# Substitutions in a minibinder against a Bacteroidota carbohydrate-binding protein

The target is a carbohydrate-binding protein from Bacteroidota, possibly a single domain of it.

Target sequence: MTSGIQKALQNLNPYQKVEAETIAWSENIKAGQNKEVGSFITAKRNLAFTQIKSVEFGVEGAKKLTVRAGTTHNSKVEIEVRVDSQKGPLIATLKVPLTGGDNRWAMVSSEVLKTTGIHDVFFIFKGQAETDIAFLDYWMLTK

Starting binder sequence: MPSRVRAEINGPVRLPQNPGLLYYEVAVIEYDDDGEVLREMNIQTLDREEAEELRRIVEERRDILSADEVFEAVRRYLRRR

Here is the predicted structure of the unmutated complex.
Amino acid sequence: MTSGIQKALQNLNPYQKVEAETIAWSENIKAGQNKEVGSFITAKRNLAFTQIKSVEFGVEGAKKLTVRAGTTHNSKVEIEVRVDSQKGPLIATLKVPLTGGDNRWAMVSSEVLKTTGIHDVFFIFKGQAETDIAFLDYWMLTK
Amino acid sequence: MPSRVRAEINGPVRLPQNPGLLYYEVAVIEYDDDGEVLREMNIQTLDREEAEELRRIVEERRDILSADEVFEAVRRYLRRR
């Protein structure tokens, strides 16, 4: 059980760049690398997700979530951000822009519903394409 | 075998956000008849015993249960921790 070691470590500070590959549990996610950004992740199909454990939102919480992301698909691609479980409270939704490749990125932001304290965070990727629906480089919160 | 689900433990490797700490990667993978990956679950843990338990959950069930049931068993374990 990892709980003992995580209790000895600080919770994750989301008020700085958090690399997308910072993941405790994922389904249908592929890791990738390129020289321009280093590591990134690819969501391989609809409802692929990542879980980040023990994210410290603080007493005031965040106002904005920013991601560096992209897709190769013209159809709607979104990232739903939920806390505590895959079906937990939705706190943000981001529309992933068509950027044209896994080496092409845009910054996208969304408001964050008030969330305070420590939560597990789920990034859930949604899209109609059958494969490689979105790429994510990093995310961050701002107050 | 009733399902083509396998579990692999990789590691220890260094944890990028906490240099000096070691972690294990557990991959739970379902393959199709051609050997291509249908579904993949990945877990990172600092606890070797957790990594071994995840593998045991898969190994004890893959000869008896469907792939969906094996993955759900792993998910139930993960939800409790």
């Amino acid at each position: 059980m990892t709980s003992g070691i995580q209790k000895a470590l600080q919770n994750l500070n989301p008020y700085q760049k958090v690399e997308a590959e910072t993941i405790a549990w994922s389904e249908n996610i592929k890791a990738g690398q390129n020289k321009e950004v280093g590591s990134f992740i690819t969501a391989k199909r609809n409802l692929a997700f990542t879980q980040i454990k023990s994210v410290e939102f603080g007493v005031e919480g965040a106002k904005k979530l920013t991601v560096r992301a992209g897709t190769t698909h013209n159809s709607k691609v979104e990232i739903e951000v939920r806390v505590d479980s895959q079906k937990g409270p939705l706190i943000a939704t981001l529309k992933v822009p068509l950027t044209g490749g896994d080496n092409r990125w845009a910054m996208v932001s969304s408001e964050v519903l008030k969330t305070t304290g420590i939560h597990d965070v789920f990034f859930i990727f949604k899209g109609q394409a059958e494969t490689d629906i979105a790429f994510l480089d990093y995310w961050m919160l701002t107050k | 075998m009733p399902s083509r689900v396998r579990a692999e433990i990789n590691g220890p490797v260094r944890l990028p956000q906490n240099p000096g700490l070691l972690y294990y990667e557990v991959a739970v993978i379902e393959y199709d008849d051609d050997g291509e990956v249908l579904r993949e679950m990945n877990i990172q843990t600092l606890d070797r015993e957790e990594a071994e338990e995840l593998r045991r959950i898969v190994e004890e069930r893959r000869d008896i249960l469907s792939a969906d049931e094996v993955f759900e068993a792993v998910r139930r374990y993960l939800r409790r921790r």

Every structure and outcome here is a computed prediction, not a laboratory measurement.

## Trial 1: I43V

The starting binder is the first baseline. Its Ile43, on strand 3, only grazes target Ala24 and Trp25. Is I43V predicted to help or harm binding?

Prediction: Neither, really. Valine grazes the same residues, so the trimmed methyl group probably contributes little. The binder shifts, bringing its Tyr23 and Gln44 against target Ile5, but the baseline stays.

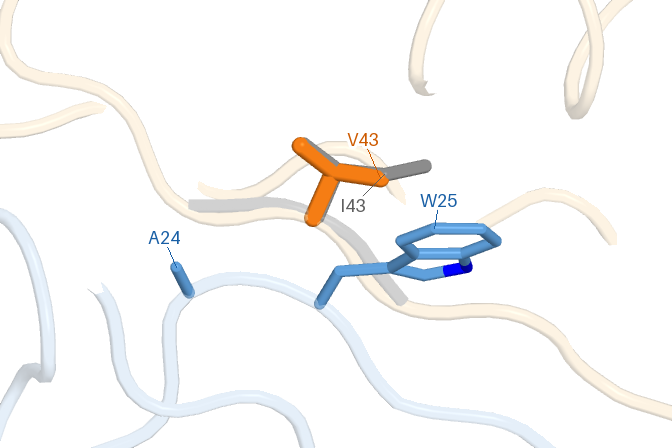
I43V beside target Ala24 and Trp25, with the old side chain gray, the new one orange and target residues blue. In every panel, a dashed line is a polar contact in that particular model; the text follows the consensus of the predictions, so the two can differ.

## Trial 2: I43W and Y77M

Binder Ile43 has only that glancing contact, and Tyr77, on helix 2, has no consistent one. Is modelled binding weaker or stronger with I43W and Y77M?

Prediction: Neither. The binder moves and its Trp43 rests against target Trp25, while Met77 stays out of contact. The added aromatic surface brings no evident gain in this pairing, and neither substitution is kept.

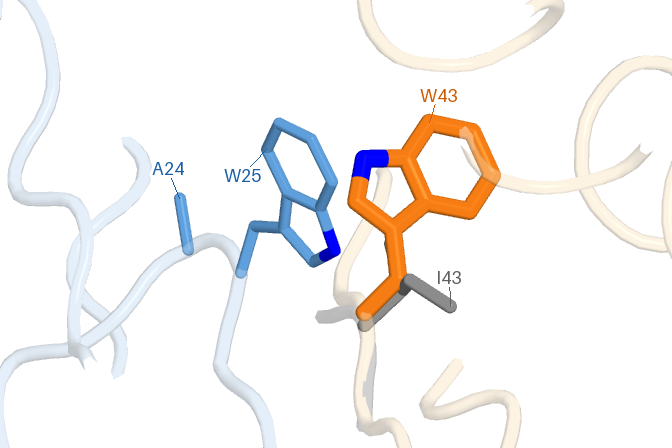
I43W beside target Ala24 and Trp25.

## Trial 3: Q44R

Binder Gln44, on strand 3, forms a backbone-to-backbone hydrogen bond with target Ala24. Is the predicted effect of Q44R on affinity enhancing, neutral or detrimental?

Prediction: Enhancing. Arginine keeps that bond and adds one to the backbone of target Glu21, although binder Leu21 loses touch with target Leu9. Its length and hydrogen-bond donors probably suit the carbonyl oxygens of this target loop. Q44R enters the baseline.

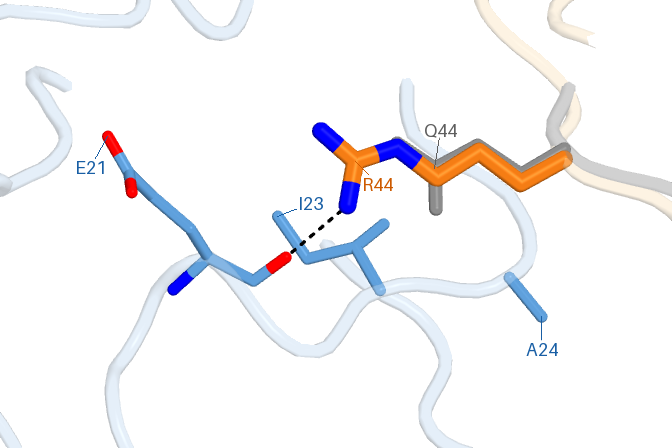
Q44R with target Glu21, Ile23 and Ala24.

## Trial 4: R39D

Binder Arg39, on strand 3, brushes target Asn28 and Arg45. Should we expect R39D to help binding or harm it?

Prediction: Neither, really. Aspartate hydrogen-bonds to target Asn28 and forms a salt bridge with target Arg45, and in the shifted complex binder Glu40 pairs with target Lys44. The charges match, but exposed pairs may barely repay the cost of shedding water. The baseline stands.

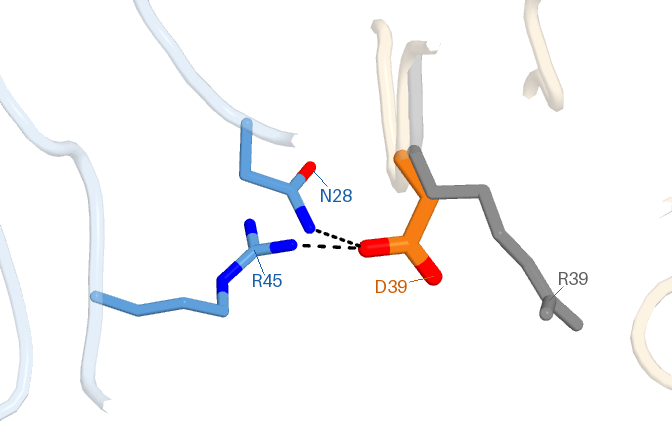
R39D with target Asn28 and Arg45.

## Trial 5: R44I

Binder Arg44 hydrogen-bonds to the backbones of target Glu21 and Ala24. Is predicted binding weaker or stronger with R44I?

Prediction: Weaker. The backbone pairing with target Ala24 survives, but isoleucine's hydrocarbon side chain cannot bond to target Glu21, which likely explains the decline. Binder Arg81 also leaves the like-charged target Lys53, evidently without compensating. Arg44 stays.

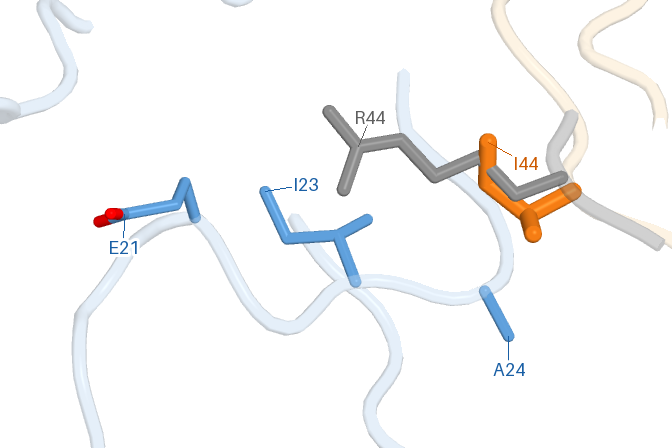
R44I with target Glu21, Ile23 and Ala24.

## Trial 6: L78A

Binder Leu78, on helix 2, lies against target Trp25. How does L78A classify for modelled affinity: enhancing, neutral or detrimental?

Prediction: Enhancing. Alanine still touches target Trp25, and binder Met41, Ile43 and Arg79 now close around that ring too. The smaller side chain seems to make room for its neighbors. Binder Arg81 also moves away from target Lys53, though trial 5 suggests that is not enough alone. L78A joins the baseline.

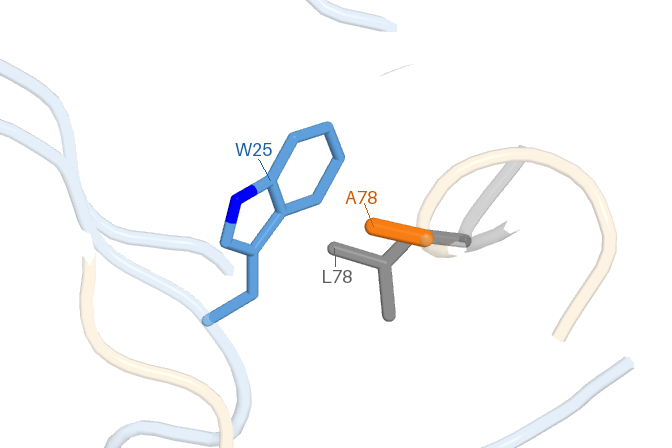
L78A against target Trp25.

## Trial 7: E40T and I43M

On binder strand 3, Glu40 hydrogen-bonds through its backbone to target Asn28, and Ile43 leans on target Trp25. Are E40T and I43M together predicted to help or harm binding?

Prediction: They harm it greatly. Thr40 and Met43 keep those contacts, but binder Arg75 and Arg79 come away from target Trp25. Looser packing around the ring may be the cause, though neither substitution can be singled out. Both are dropped.

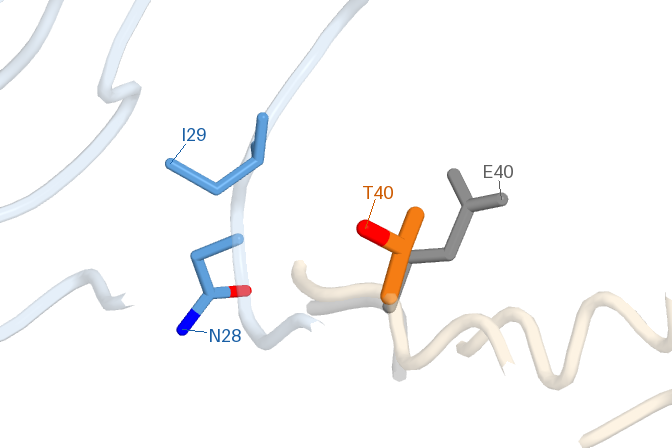
E40T with target Asn28 and Ile29.

## Trial 8: N18S and E40Q

Binder Asn18, in a loop, skims target Leu9, while Glu40 holds target Asn28 through its backbone. Is the binder expected to bind more weakly or more strongly with N18S and E40Q?

Prediction: Neither. The binder slides so that Gln40 pairs with target Ser26, displacing binder Asn42, and Ser18 skims target Gln10. Binder Gln17 gains contacts with target Asn13 and Gln16, while binder Leu38 and Met41 lose theirs with target Arg45 and Glu27, respectively. Gains and losses appear to cancel, and the baseline is unchanged.

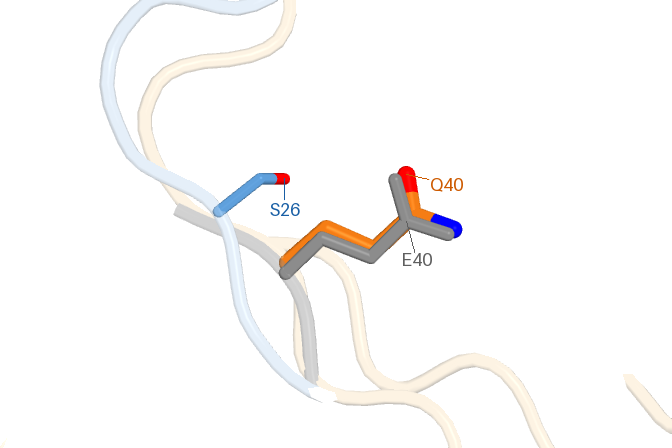
E40Q with target Ser26, the old binder superimposed on the new pose.

## Trial 9: L21I

Leu21, in a binder loop, has no lasting contact with the target in this baseline. Is L21I enhancing, neutral or detrimental for computed affinity?

Prediction: Neutral. Isoleucine reaches target Leu9, a suitably nonpolar partner, but the contact is apparently too modest to matter alone. The baseline is retained.

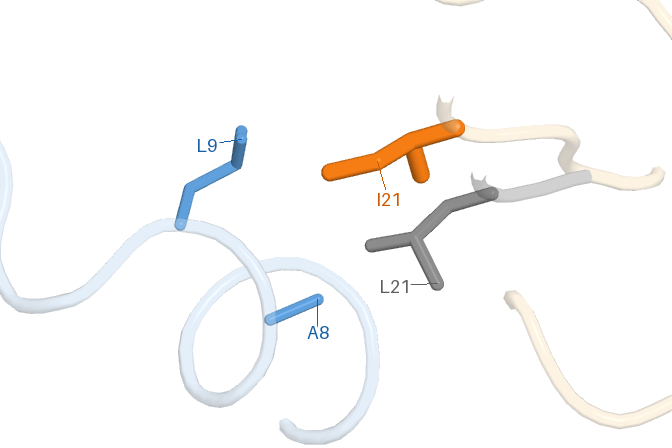
L21I near target Ala8 and Leu9.

## Trial 10: M41I

Binder Met41, on strand 3, lies against target Trp25 and Glu27. Does M41I help or harm predicted binding?

Prediction: Neither, really. The shorter, branched isoleucine keeps the contact with target Glu27 but not Trp25. Binder Leu21 regains target Leu9, perhaps offsetting the loss. Met41 remains.

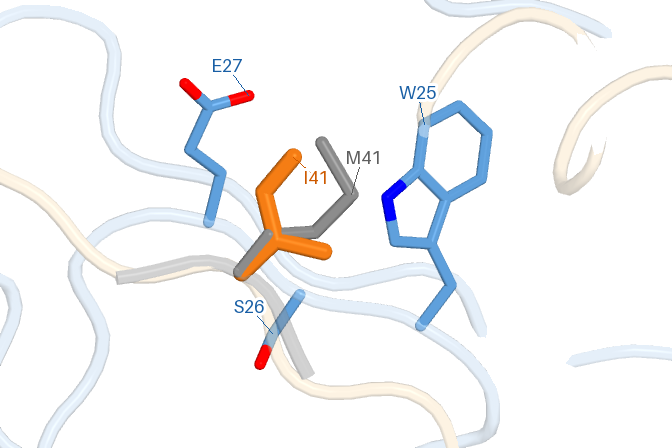
M41I with target Trp25, Ser26 and Glu27.

## Trial 11: L21I and L46Y

Both positions lie in binder loops, where Leu21 has no regular target partner and Leu46 touches target Ile5. Is modelled binding weaker or stronger with L21I and L46Y?

Prediction: Stronger. Ile21 meets target Leu9, Tyr46 spans target Ile5 and Leu9, and binder Arg44 settles against target Ala24. A broad ring plausibly covers this hydrophobic patch better than leucine. Since L21I alone is neutral, the gain probably comes from Tyr46, alone or in concert with Ile21. Both enter the baseline.

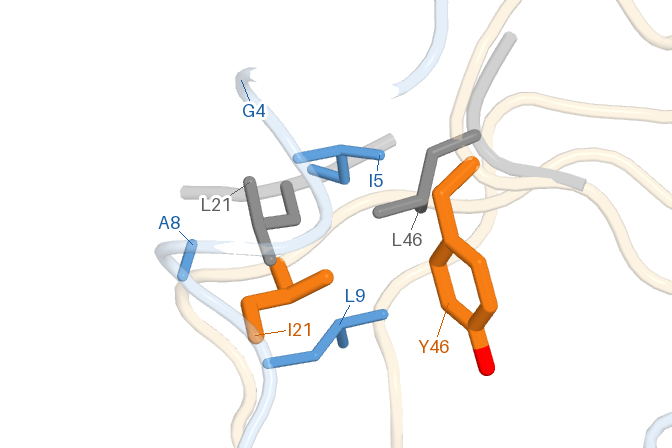
L46Y and L21I with target Gly4, Ile5, Ala8 and Leu9.

## Trial 12: E40G

Binder Glu40 ties strand 3 to target Asn28 through backbone hydrogen bonds. Is the expected effect of E40G on affinity enhancing, neutral or detrimental?

Prediction: Strongly detrimental. The binder docks differently, with Gly40 pairing to target Ser26. Gln40 makes the same switch in trial 8 without penalty, so the new partner alone is no explanation. Glycine's flexibility may unsettle the strand in a way that glutamate and glutamine do not. Glu40 stays.

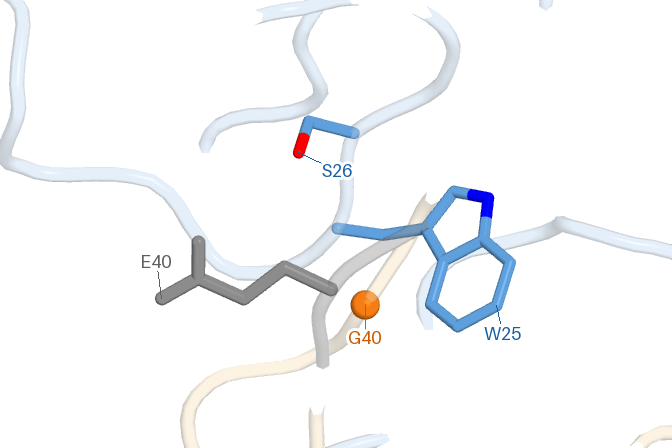
E40G with target Trp25 and Ser26, the old binder superimposed on the new pose.

## Trial 13: R75K

Binder Arg75, on helix 2, rests against target Trp25 and Glu27 and forms a salt bridge with the latter. Is R75K predicted to help or harm binding?

Prediction: It harms it greatly. Lysine keeps the salt bridge and the tryptophan contact, yet neither it nor binder Met41 fits snugly against target Glu27 any longer. Arginine's flat guanidinium group probably supplies a fit that charge alone cannot. Arg75 is kept.

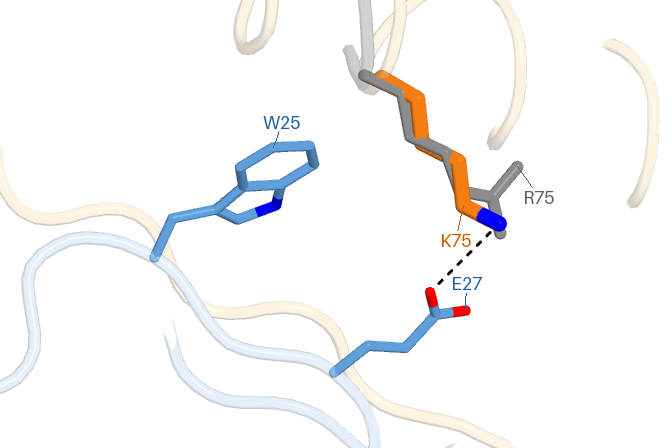
R75K with target Trp25 and Glu27.

## Trial 14: A27S and S66P

Neither binder Ala27, on strand 2, nor Ser66, in a loop, consistently touches the target. Is computed binding weaker or stronger with A27S and S66P?

Prediction: Neither. Ser27 and Pro66 also stay clear of the target, which likely explains the lack of effect. Neither is carried forward.

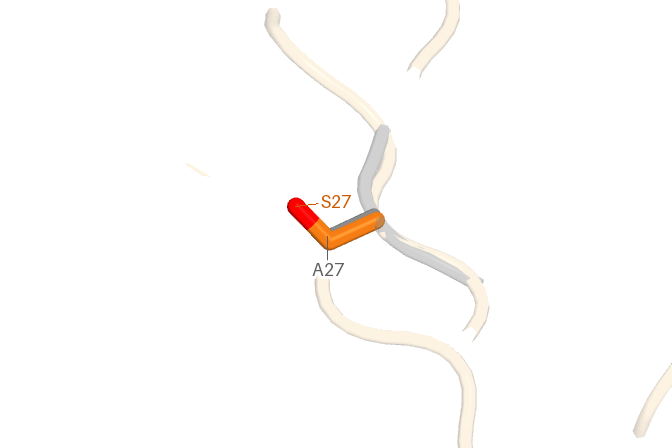
A27S, with no target residue near enough to be drawn.

## Trial 15: Y46F

Binder Tyr46 covers target Ile5 and Leu9. How does Y46F classify for predicted affinity: enhancing, neutral or detrimental?

Prediction: Neutral. Phenylalanine covers the same residues, suggesting that the ring does the work and the hydroxyl is dispensable. Tyr46 remains in the baseline.

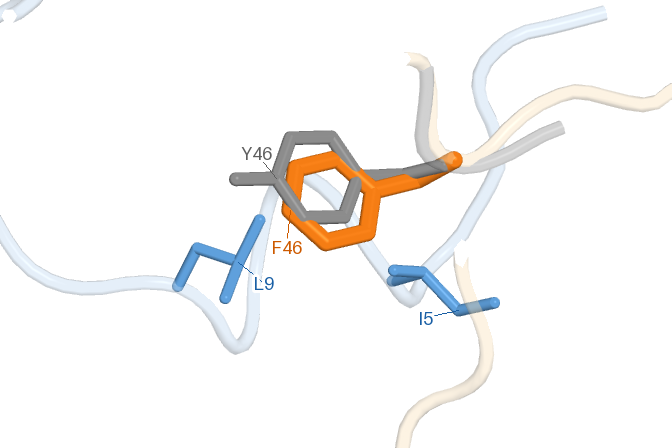
Y46F against target Ile5 and Leu9.

## Trial 16: R44D

In this baseline, binder Arg44 hydrogen-bonds to the backbones of target Glu21 and Ile23, and both pairs with and leans on target Ala24. Should we expect R44D to help binding or harm it?

Prediction: It harms it. Aspartate keeps the backbone pairing with target Ala24 and touches target Ile5, but the bonds to the target loop vanish. The binder shifts, and its Tyr46 loses target Leu9. Like isoleucine, aspartate has no side-chain donor for the loop's carbonyls, and its charge may repel target Glu21. Arg44 stays.

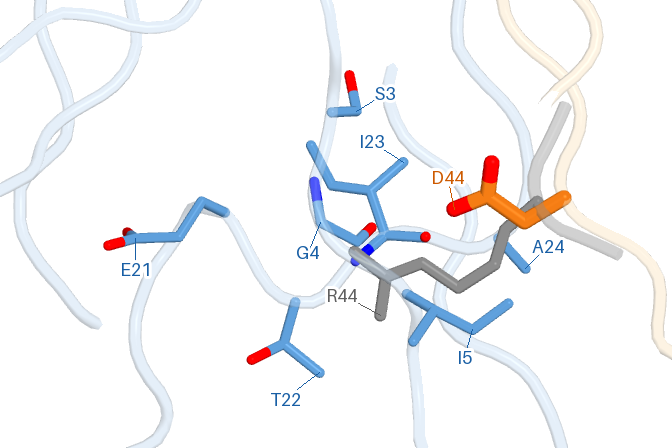
R44D with nearby target residues, including Ile5, Glu21, Ile23 and Ala24.

## Trial 17: M41L

Binder Met41 touches target Trp25 and Glu27. Is predicted binding weaker or stronger with M41L?

Prediction: Neither. Leucine preserves both contacts. Taken with the isoleucine result, this suggests that the position accepts various medium-sized nonpolar side chains. The baseline keeps Met41.

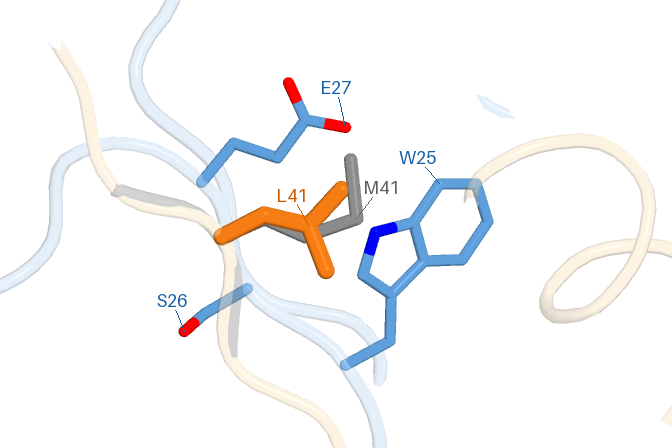
M41L with target Trp25, Ser26 and Glu27.

## Trial 18: R79L

Binder Arg79, on helix 2, lies against target Trp25. Is the modelled effect of R79L on affinity enhancing, neutral or detrimental?

Prediction: Detrimental. Leucine still touches target Trp25 and also reaches target Ser85, so the contacts do not explain the decline. A positive charge may simply suit the aromatic ring and nearby target Asp84 better. Arg79 is retained.

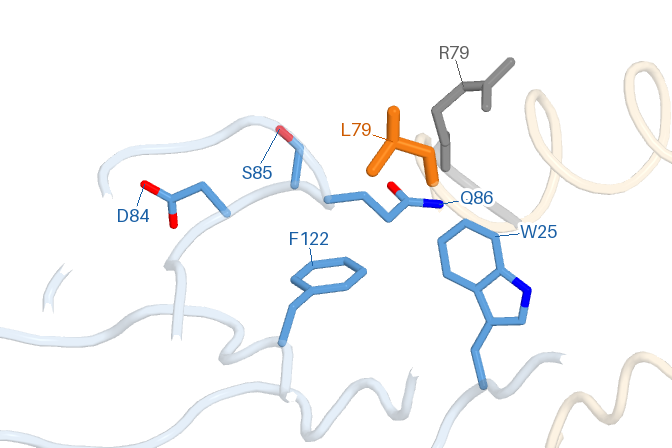
R79L with target Trp25, Asp84, Ser85, Gln86 and Phe122.

## What the predictions favor against this target

The best design is the baseline set in trial 11, carrying L21I, Q44R, L46Y and L78A. Its interface is confidently modelled, and it is predicted to bind far better than the starting binder.

Final binder sequence: MPSRVRAEINGPVRLPQNPGILYYEVAVIEYDDDGEVLREMNIRTYDREEAEELRRIVEERRDILSADEVFEAVRRYARRR

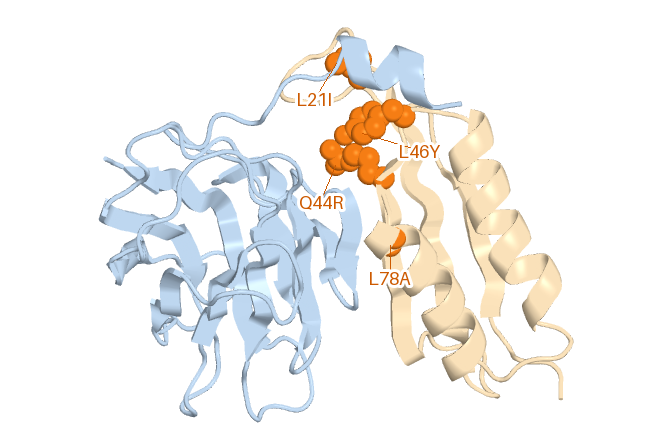
The final complex, with the target pale blue, the binder pale orange and the side chains that differ from the start as orange spheres.

The predictions favor a binder strand that pairs backbone to backbone with the target, with binder Glu40, Asn42 and Arg44 facing target Asn28, Ser26 and Ala24, respectively. Arginine is preferred at binder position 44, where it also reaches the backbones of target Glu21 and Ile23. Glutamate suits binder position 40, and glutamine is tolerated there alongside N18S.

Around target Trp25, they favor medium-sized nonpolar side chains at binder positions 41 and 43, a small alanine at 78, and arginines at 75 and 79, with Arg75 also bridging to target Glu27. Over target Ile5 and Leu9, they favor an aromatic ring at binder position 46, either tyrosine or phenylalanine, with Ile21 nearby.

The binder substitutions predicted to be worth avoiding are glycine at 40, E40T combined with I43M, isoleucine or aspartate at 44, lysine at 75 and leucine at 79. Extra charge pairs around binder position 39 bring no clear predicted benefit.